# Reshaping a minibinder interface on the riboflavin biosynthesis protein ribD

Target, ribD from Gammaproteobacteria (possibly a single domain): MPEPHVNTIVLADAWEWLLALRHRHSCDAAITLTPTGEWHTAKPVAAEARELLDCLTPLASRPAWVVAQLGQSMDGRIATESGHSHYINGHESLVHLHRLRALVDAVVVGAGTASADNPQLTVRHVSGTHPTRVVLDPRGRIPNDLALLNTDSAPTLHIVGPVLGPEWQATTSLAHVERFVLPLNASGQFNPHDVITLLAGKGLPRVLIEGGGITVSQFIEAGAVDRLHLLVAPLLIGSGRPGLKMTPIETLESALRPPSRTFRCGDDTLFDLRLRDTTA

Starting binder, 64 residues: MSPAEELRARYLASVRQLKDEGIPREVILANFEAYLPFYRLVAKNDGSDFDDDEFRAEVLRILE

Modelled complex:
Amino acid sequence: MPEPHVNTIVLADAWEWLLALRHRHSCDAAITLTPTGEWHTAKPVAAEARELLDCLTPLASRPAWVVAQLGQSMDGRIATESGHSHYINGHESLVHLHRLRALVDAVVVGAGTASADNPQLTVRHVSGTHPTRVVLDPRGRIPNDLALLNTDSAPTLHIVGPVLGPEWQATTSLAHVERFVLPLNASGQFNPHDVITLLAGKGLPRVLIEGGGITVSQFIEAGAVDRLHLLVAPLLIGSGRPGLKMTPIETLESALRPPSRTFRCGDDTLFDLRLRDTTA
Amino acid sequence: MSPAEELRARYLASVRQLKDEGIPREVILANFEAYLPFYRLVAKNDGSDFDDDEFRAEVLRILE
Repeated sequence: MPEPHVNTIVLADAWEWLLALRHRHSCDAAITLTPTGEWHTAKPVAAEARELLDCLTPLASRPAWVVAQLGQSMDGRIATESGHSHYINGHESLVHLHRLRALVDAVVVGAGTASADNPQLTVRHVSGTHPTRVVLDPRGRIPNDLALLNTDSAPTLHIVGPVLGPEWQATTSLAHVERFVLPLNASGQFNPHDVITLLAGKGLPRVLIEGGGITVSQFIEAGAVDRLHLLVAPLLIGSGRPGLKMTPIETLESALRPPSRTFRCGDDTLFDLRLRDTTA
Repeated sequence: MSPAEELRARYLASVRQLKDEGIPREVILANFEAYLPFYRLVAKNDGSDFDDDEFRAEVLRILE
């Protein structure tokens, strides 16, 4: 006869607890948060549940944080030169992305990625609520037919620069879309800290930066990201478009060397890079 | 000079620039109204007093 294992914390229990922790709800999973921000249970824990708790408790336990996520090949590419980019990372990495979406208040995407991919930015592969969708559109040029503008499954913040063409409308007629103006720097881009300040002021202090690579790079270089979750597929593209692209450095003394942890993510490896110390 | 004072001065300079470029008055005003929430957050964070109507009046004066 099979033995019951009703006392073991399984993946579904861990995810339920992480959602409850993020939303400050009670939960039956018999997991507690220690004063130092670590998880604890008296029950046995399945291996995959332990990995999930180790990976995401440092984020879910905090009231405010910025995580960036980027999926790439082993040789650091996010697309071929022709722009083909789907299927670089596996299904488990997609599930991880949806877990991050479910734990944040807001998900941020750049105008280029929004236009090219037409993403929904919703939670579909795990249980959870949809984040507020944020599109960074300095020039006000994203297509009008994007899903994030036209579907009311979640609120959308459309962030634009101070100078728009004559066709720009001051007030959108779509109830789920709000437009804000932020200043641009000399390069015509938003200051990432201004974006985070705006979102915090809107009650959205937990933020996921999805990309693409240019947007993720800008936020990292500005010092606006607490953790990078880098998903590395066992794939060699050999050429194509780089993931991170920051200001060139002359020597490795200028390179970032963050504390890191690794987790399995199907055939992919998740690198959790701590870019800022947030232990306050 | 505080961060809010710096933002205000920079935004007013951009308003003059937009006017000189011939951008319609109503577009400039709509852009200002969408900018104002961010200015309020910065002013609140740095402890500055803010008066939306005073700021708006200065924008309107530039546009005259």

The site centred on a target strand running from E178 to L182. On one side lay a helix bearing D194, T197, L198, G201 and K202, and on the other a loop bearing P162, V163 and W168.

Binder helix 2 supplied most of the starting interface, with its N31 at the loop, its A34, Y35 and P37 along the strand, and its F38 and L41 reaching the target helix. All structures and binding outcomes described here were computed, not measured. Each candidate was made from and compared with the reference, meaning the best design up to that point.

## Helix 2 along the target strand and helix

The first candidate carried F38Y, and predicted affinity decreased. The binder's phenylalanine had rested against target L182, P183, D194 and T197, between strand and helix. Tyrosine adds a hydroxyl that may be costly to bury there, although no reliable bound model emerged to confirm this.

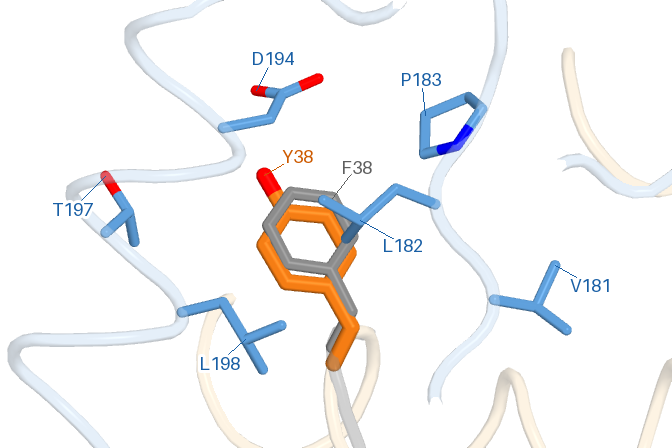
The binder's F38Y swap, with the old side chain gray, the new one orange, and target residues including L182, P183, D194 and T197 blue. These views use one predicted model apiece and draw its polar contacts as dashes; the discussion ignores those that don't recur across predictions.

L41D was computed to be strongly unfavorable. Further along helix 2, the leucine had covered target L198 and G201, and the aspartate variant could not be placed with confidence. A leucine and a glycine offer a carboxylate little in return for the water it must shed, which probably explains the loss.

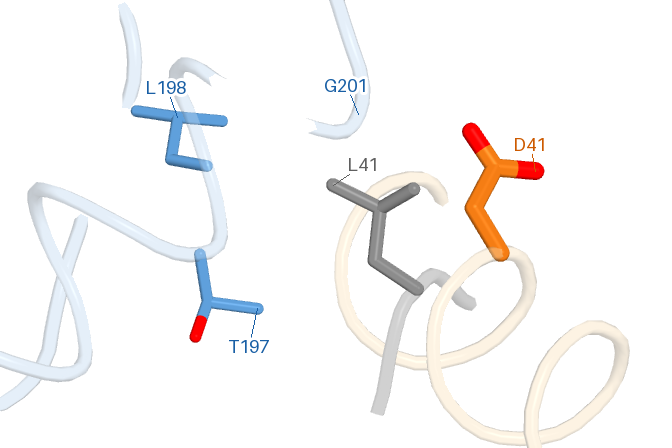
L41D on the binder, beside target T197, L198 and G201.

With A34V, predicted affinity decreased. The binder's alanine had touched target V181, close enough for their backbones to form a hydrogen bond. The variant's position was uncertain, but a β-branched valine could hinder that close approach, and it also suits a helix less well.

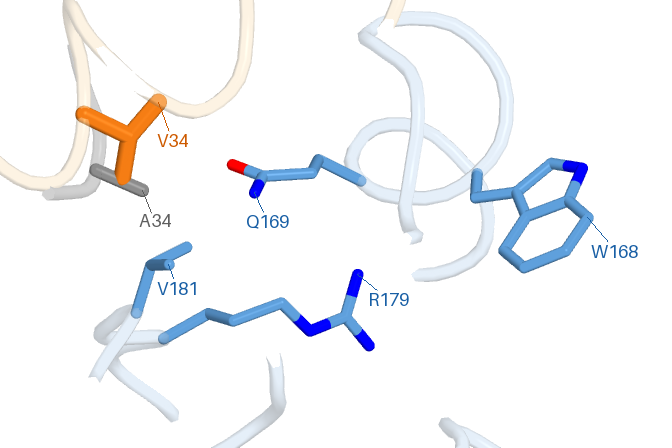
A34V on the binder, with target W168, Q169, R179 and V181.

## Helices 1 and 2 around target P162 and P183

R10K+Y11E+N31H+F38I brought a large decrease in predicted affinity. On binder helix 1, R10 had hydrogen-bonded to the backbone of target L184, and Y11 had grazed target P162. On helix 2, N31 had met target P162, W168 and V181. No dependable complex was obtained, and although losing the binder's F38 ring is a plausible cause, the swaps could not be separated.

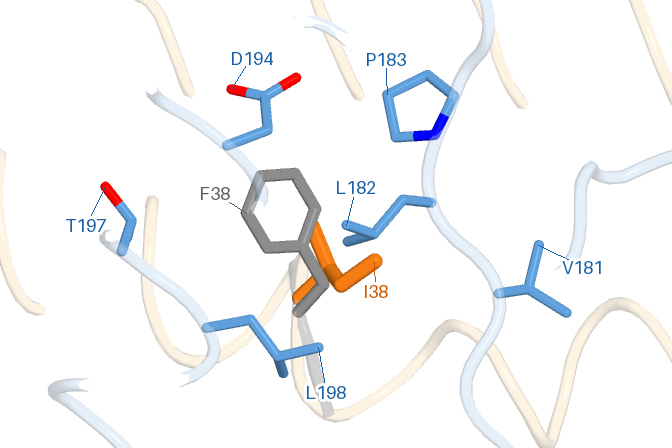
F38I, with the variant laid onto the reference pose near target L182, P183, D194 and T197.

The candidate L7M+R10F+F38M+L41D was also computed to be highly unfavorable, and its binding mode was unresolved. Binder L7 had only brushed target P183, while phenylalanine at position 10 could not reproduce arginine's hydrogen bond to target L184. L41D had been very costly alone, so this result said little about the other swaps.

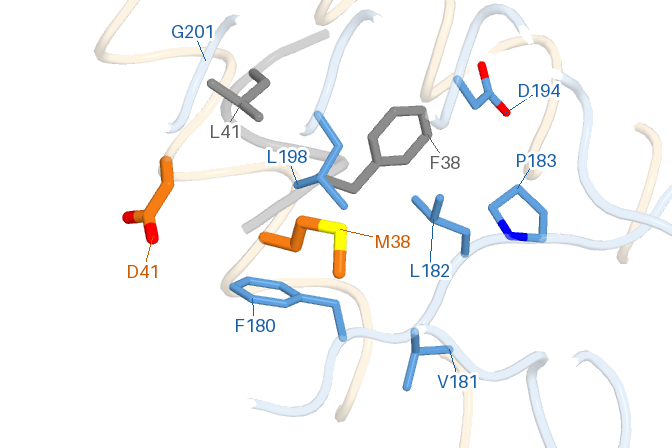
The binder's F38M and L41D, facing target residues including L182, P183, L198 and G201.

Predicted affinity decreased sharply for R10P+A30V+N31R+F38Q. Binder A30 had been at the margin, near target W168 and A170, whereas the other positions had all made firmer contacts. Proline may have distorted helix 1, arginine may have crowded the target loop, and glutamine put a polar amide in place of the ring beside target L182. Without a trustworthy pose, these remained possibilities.

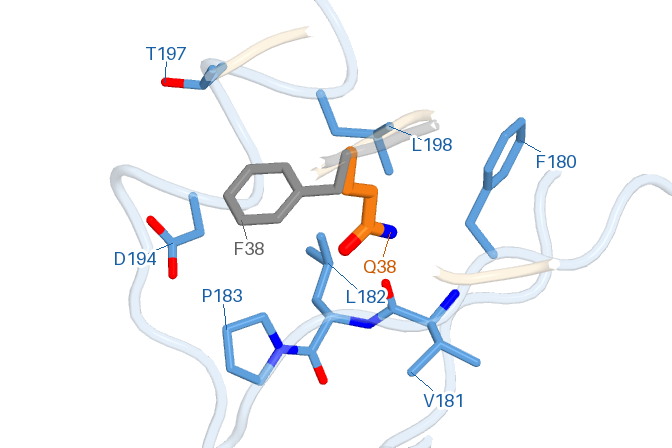
F38Q superimposed on the reference pose, among target L182, P183, D194 and T197.

## The outward face of helix 2

The single swap L41P was computed to be very unfavorable and gave no convincing complex. Proline lacks both the reach that the binder's leucine had toward target L198 and G201 and the amide hydrogen that a helix needs. Packing and helix geometry may both have suffered.

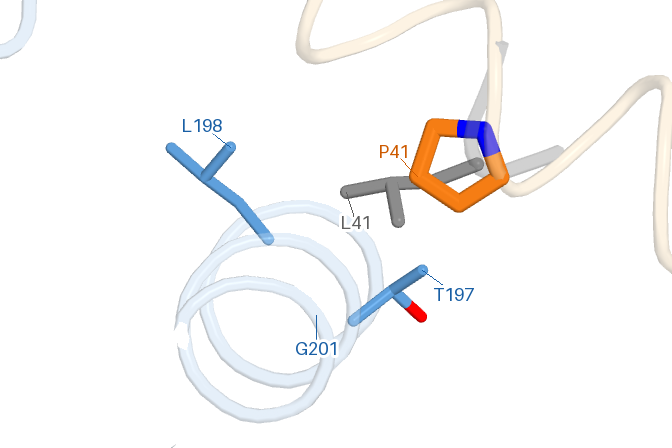
L41P laid onto the reference pose, opposite target T197, L198 and G201.

For R10K+L18E+Y35E+F38L, the decrease in predicted affinity was large. Binder L18 had lightly touched target P162, and binder Y35 had leaned on target V181, so both glutamates introduced charge where the partners were nonpolar. The binder also lost its arginine at 10 and its ring at 38. Any of these could have contributed, and the bound arrangement was uncertain.

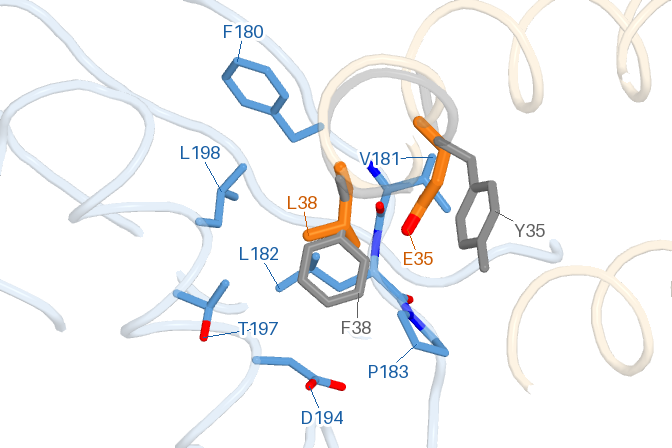
F38L and Y35E overlaid on the reference pose, near target V181, L182, P183 and D194.

A34E was computed to be strongly unfavorable, with no well-defined pose. Where the binder's alanine had fitted closely against target V181, glutamate added both length and charge. Together with the valine result, this suggested a preference for a small side chain facing the strand.

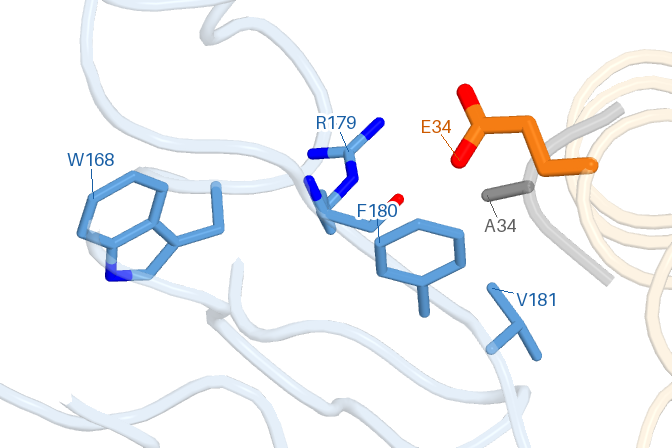
A34E on the binder, alongside target W168, R179, F180 and V181.

F38K decreased predicted affinity steeply, and the binder could not be positioned reliably. Lysine's flexible, charged chain is probably a poor substitute for a flat ring against target L182 and P183. Tyrosine, which retained the ring, had cost less.

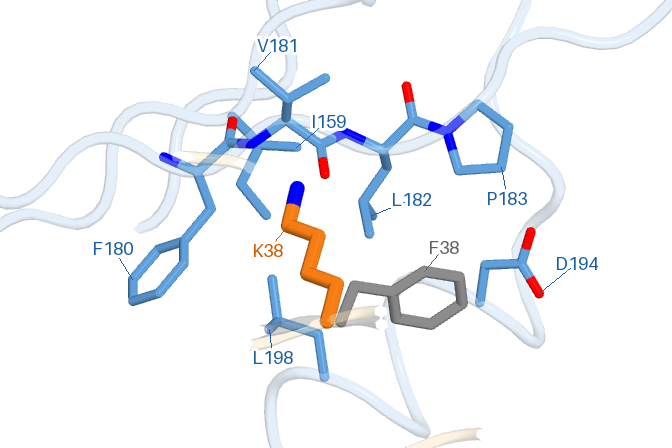
F38K placed on the reference pose, with target residues including L182, P183, D194 and L198.

## The target loop and the edge of the strand

The combination V27P+A34G+Y35W+F38V was computed to be unfavorable. Binder V27 had skimmed target L164 and W168, binder A34 and Y35 had shared target V181, and valine at 38 offered less surface than the original ring. No secure pose was available to explain why this loss was milder than those of the earlier combinations. The starting design remained the reference.

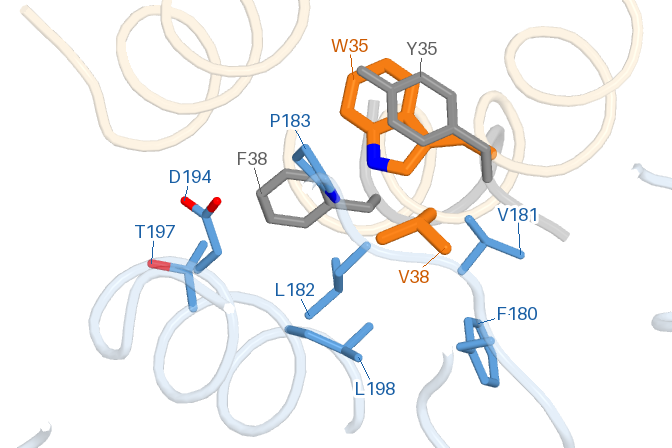
The binder's F38V and Y35W, with target V181, L182, P183 and neighbouring residues.

With P3K+V27E+N31A+P37K, predicted affinity increased greatly. Binder P37 had simply rested on target F180. K37 kept that contact and added a salt bridge to target E178 and a hydrogen bond to the backbone of target R179. Lysine suits such a spot because its methylenes can lie along a ring while its amine reaches polar partners, and removing proline may also have steadied helix 2.

The smaller binder A31 met target P162 and L164, giving up W168 and V181. Binder E27 only grazed target G165, and binder K3 brushed target T197, where proline had made no lasting contact. The whole binder shifted, bringing its L18, I23 and L41 against target P162, V163 and K202, respectively. K37 offered the most obvious explanation, but no candidate isolated it. All four swaps were carried forward in the new reference.

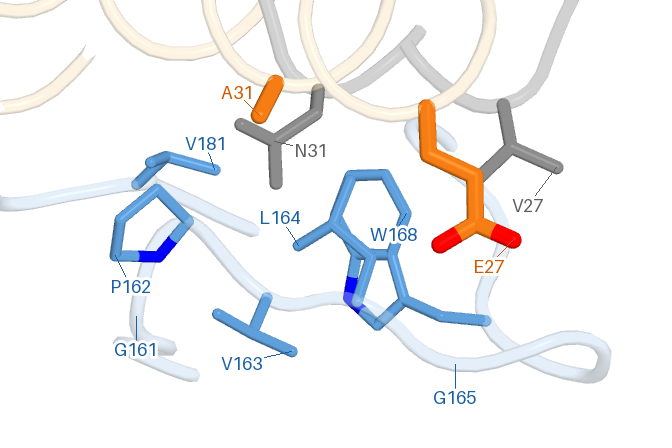
N31A and V27E on the binder, beside target residues including P162, L164, G165 and W168.

On that background, S14A+A34E+K37N+L41F was computed to be highly unfavorable and yielded no credible pose. Binder S14 had made only glancing contact with target P162 and P183. Asparagine at 37 could not keep the salt bridge to target E178, and phenylalanine at 41 changed the shape presented to target F180, G201 and K202. A34E, already damaging in the starting design, may have sufficed alone.

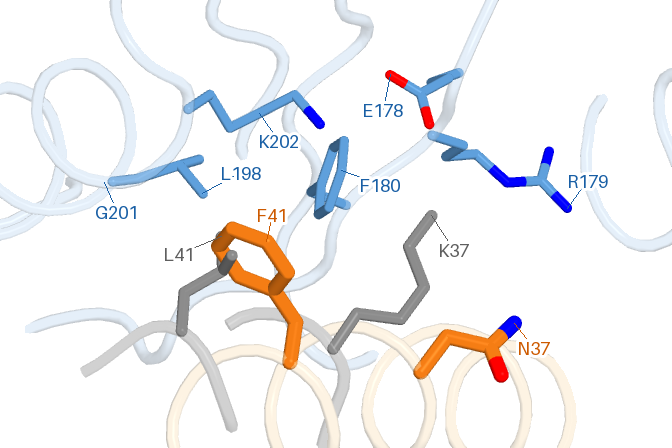
The binder's L41F and K37N, with target E178, R179, F180, L198, G201 and K202.

## The centre of the site around target V181

I23L+A30M+A34M+F38T produced a large decrease in predicted affinity. In the binder's loop, L23 still met target V163, and on helix 2, M34 still met target V181, but M30 lost alanine's faint contact with target L164. Binder T38 hydrogen-bonded to the backbone of target V181 and touched L198, yet no longer covered L182, D194 or T197.

Binder L7 and R10 gained packing against target D194, as did binder Y35 against target L182. These additions apparently could not offset the missing ring, the extra bulk at 34, or both.

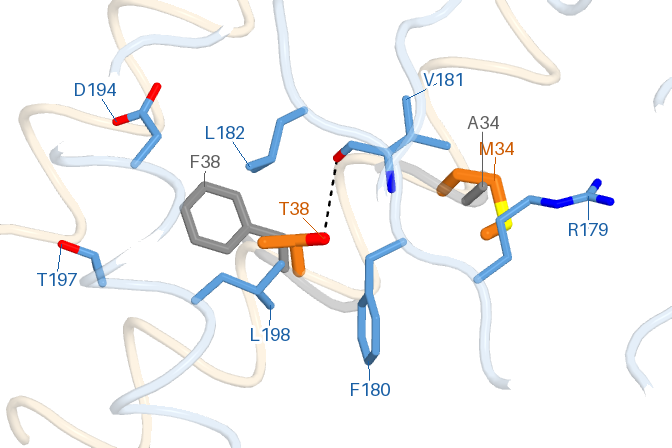
F38T and A34M on the binder, near target V181, L182, D194, T197 and L198.

Y35F was computed to be favorable and was kept in the reference from then on. The binder's ring lay against target V181 and P183 both before and after the swap, so removing the hydroxyl probably made a better match to this nonpolar patch. Helix 1 also gained contacts, with binder L7, Y11 and L18 settling against target P183, P162 and V163, respectively. Here the gain could be assigned to a single swap.

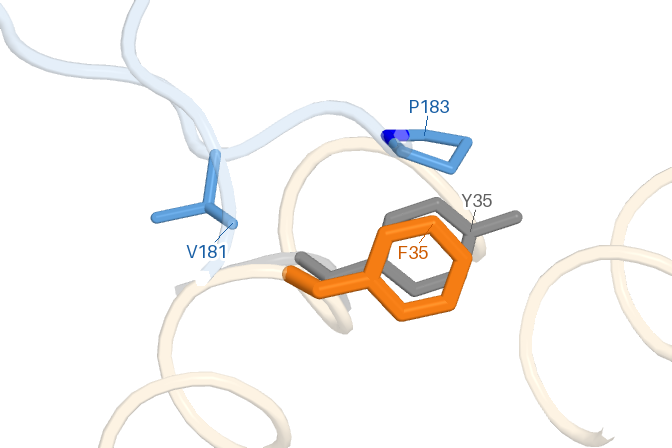
The binder's Y35F, next to target V181 and P183.

## The charged rim and the target helix

Predicted affinity decreased markedly with R10Y+L18K+E27H+K37E. In the reference, binder R10 formed a salt bridge with target D194; tyrosine instead touched target P183 and hydrogen-bonded to the L184 backbone. Binder K18 only skimmed the loop where leucine had covered target P162 and V163, and binder H27 kept target P166 but lost G165. Binder E37 stayed on target F180 and paired with K202, but lost the R179 hydrogen bond and sat near the like-charged E178.

The pose shifted as well. Binder K3 paired with target D194, binder A34 made a backbone hydrogen bond to target V181, and binder F38 reached target P183. Meanwhile, binder Y11 and A31 left target P162, and binder F35 left target P183. Charge repulsion and poorer loop packing plausibly outweighed the new contacts, though no one swap could be blamed.

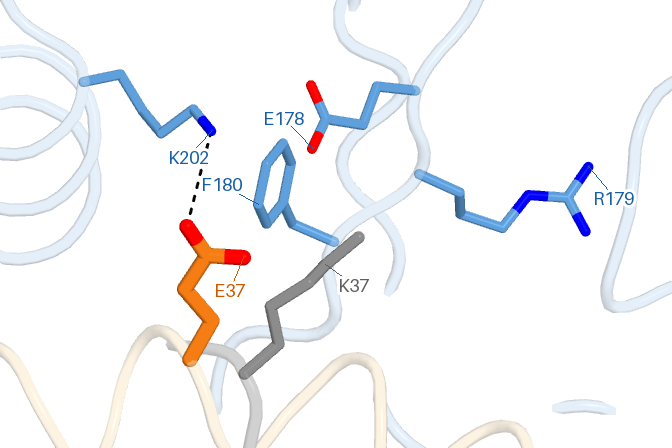
K37E on the binder, among target E178, R179, F180 and K202.

L41V was computed to be strongly unfavorable. The binder's leucine had reached target G201 and K202, whereas valine touched only G201. Nonpolar character alone seemed insufficient here, and leucine's length and greater helix propensity probably mattered too.

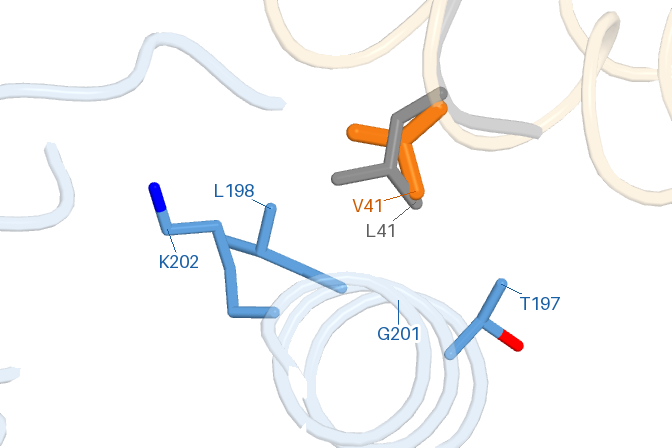
L41V on the binder, against target T197, L198, G201 and K202.

## The interface as a whole

The best design was P3K+V27E+N31A+Y35F+P37K, with a confidently modelled interface and a predicted affinity far above that of the start.

Its sequence: MSKAEELRARYLASVRQLKDEGIPREEILAAFEAFLKFYRLVAKNDGSDFDDDEFRAEVLRILE

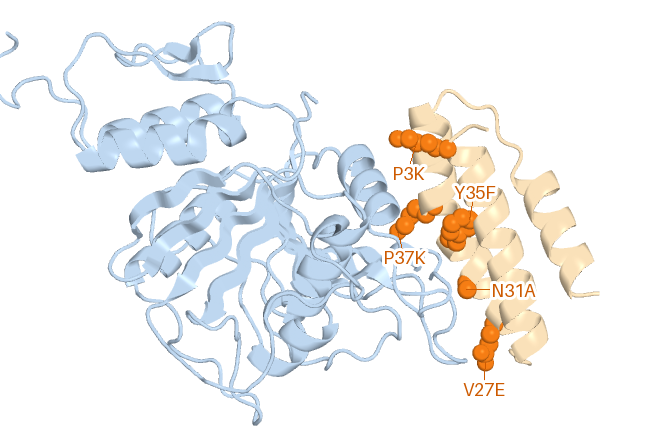
The whole final complex, with the target pale blue, the binder pale orange, and side chains that differ from the start as orange spheres.

The predictions favored a binder helix with a closely fitted nonpolar face. That meant phenylalanine at 38 against target L182, D194, T197 and L198, leucine at 41 reaching target G201 and K202, alanine at 34 against target W168 and V181, and phenylalanine at 35 over target V181 and P183. Single swaps supported each of these choices.

Around that core, on evidence from combined swaps only, the predictions favored lysine at binder position 37 and arginine at 10, paired with target E178 and D194, along with a small residue at 31 and nonpolar side chains at 18 and 23 facing the target's P162 and V163. They disfavored charge at binder positions 34, 38 and 41, extra bulk at 34, ring hydroxyls at 35 and 38, proline or valine at 41, and probably an acidic side chain beside target E178.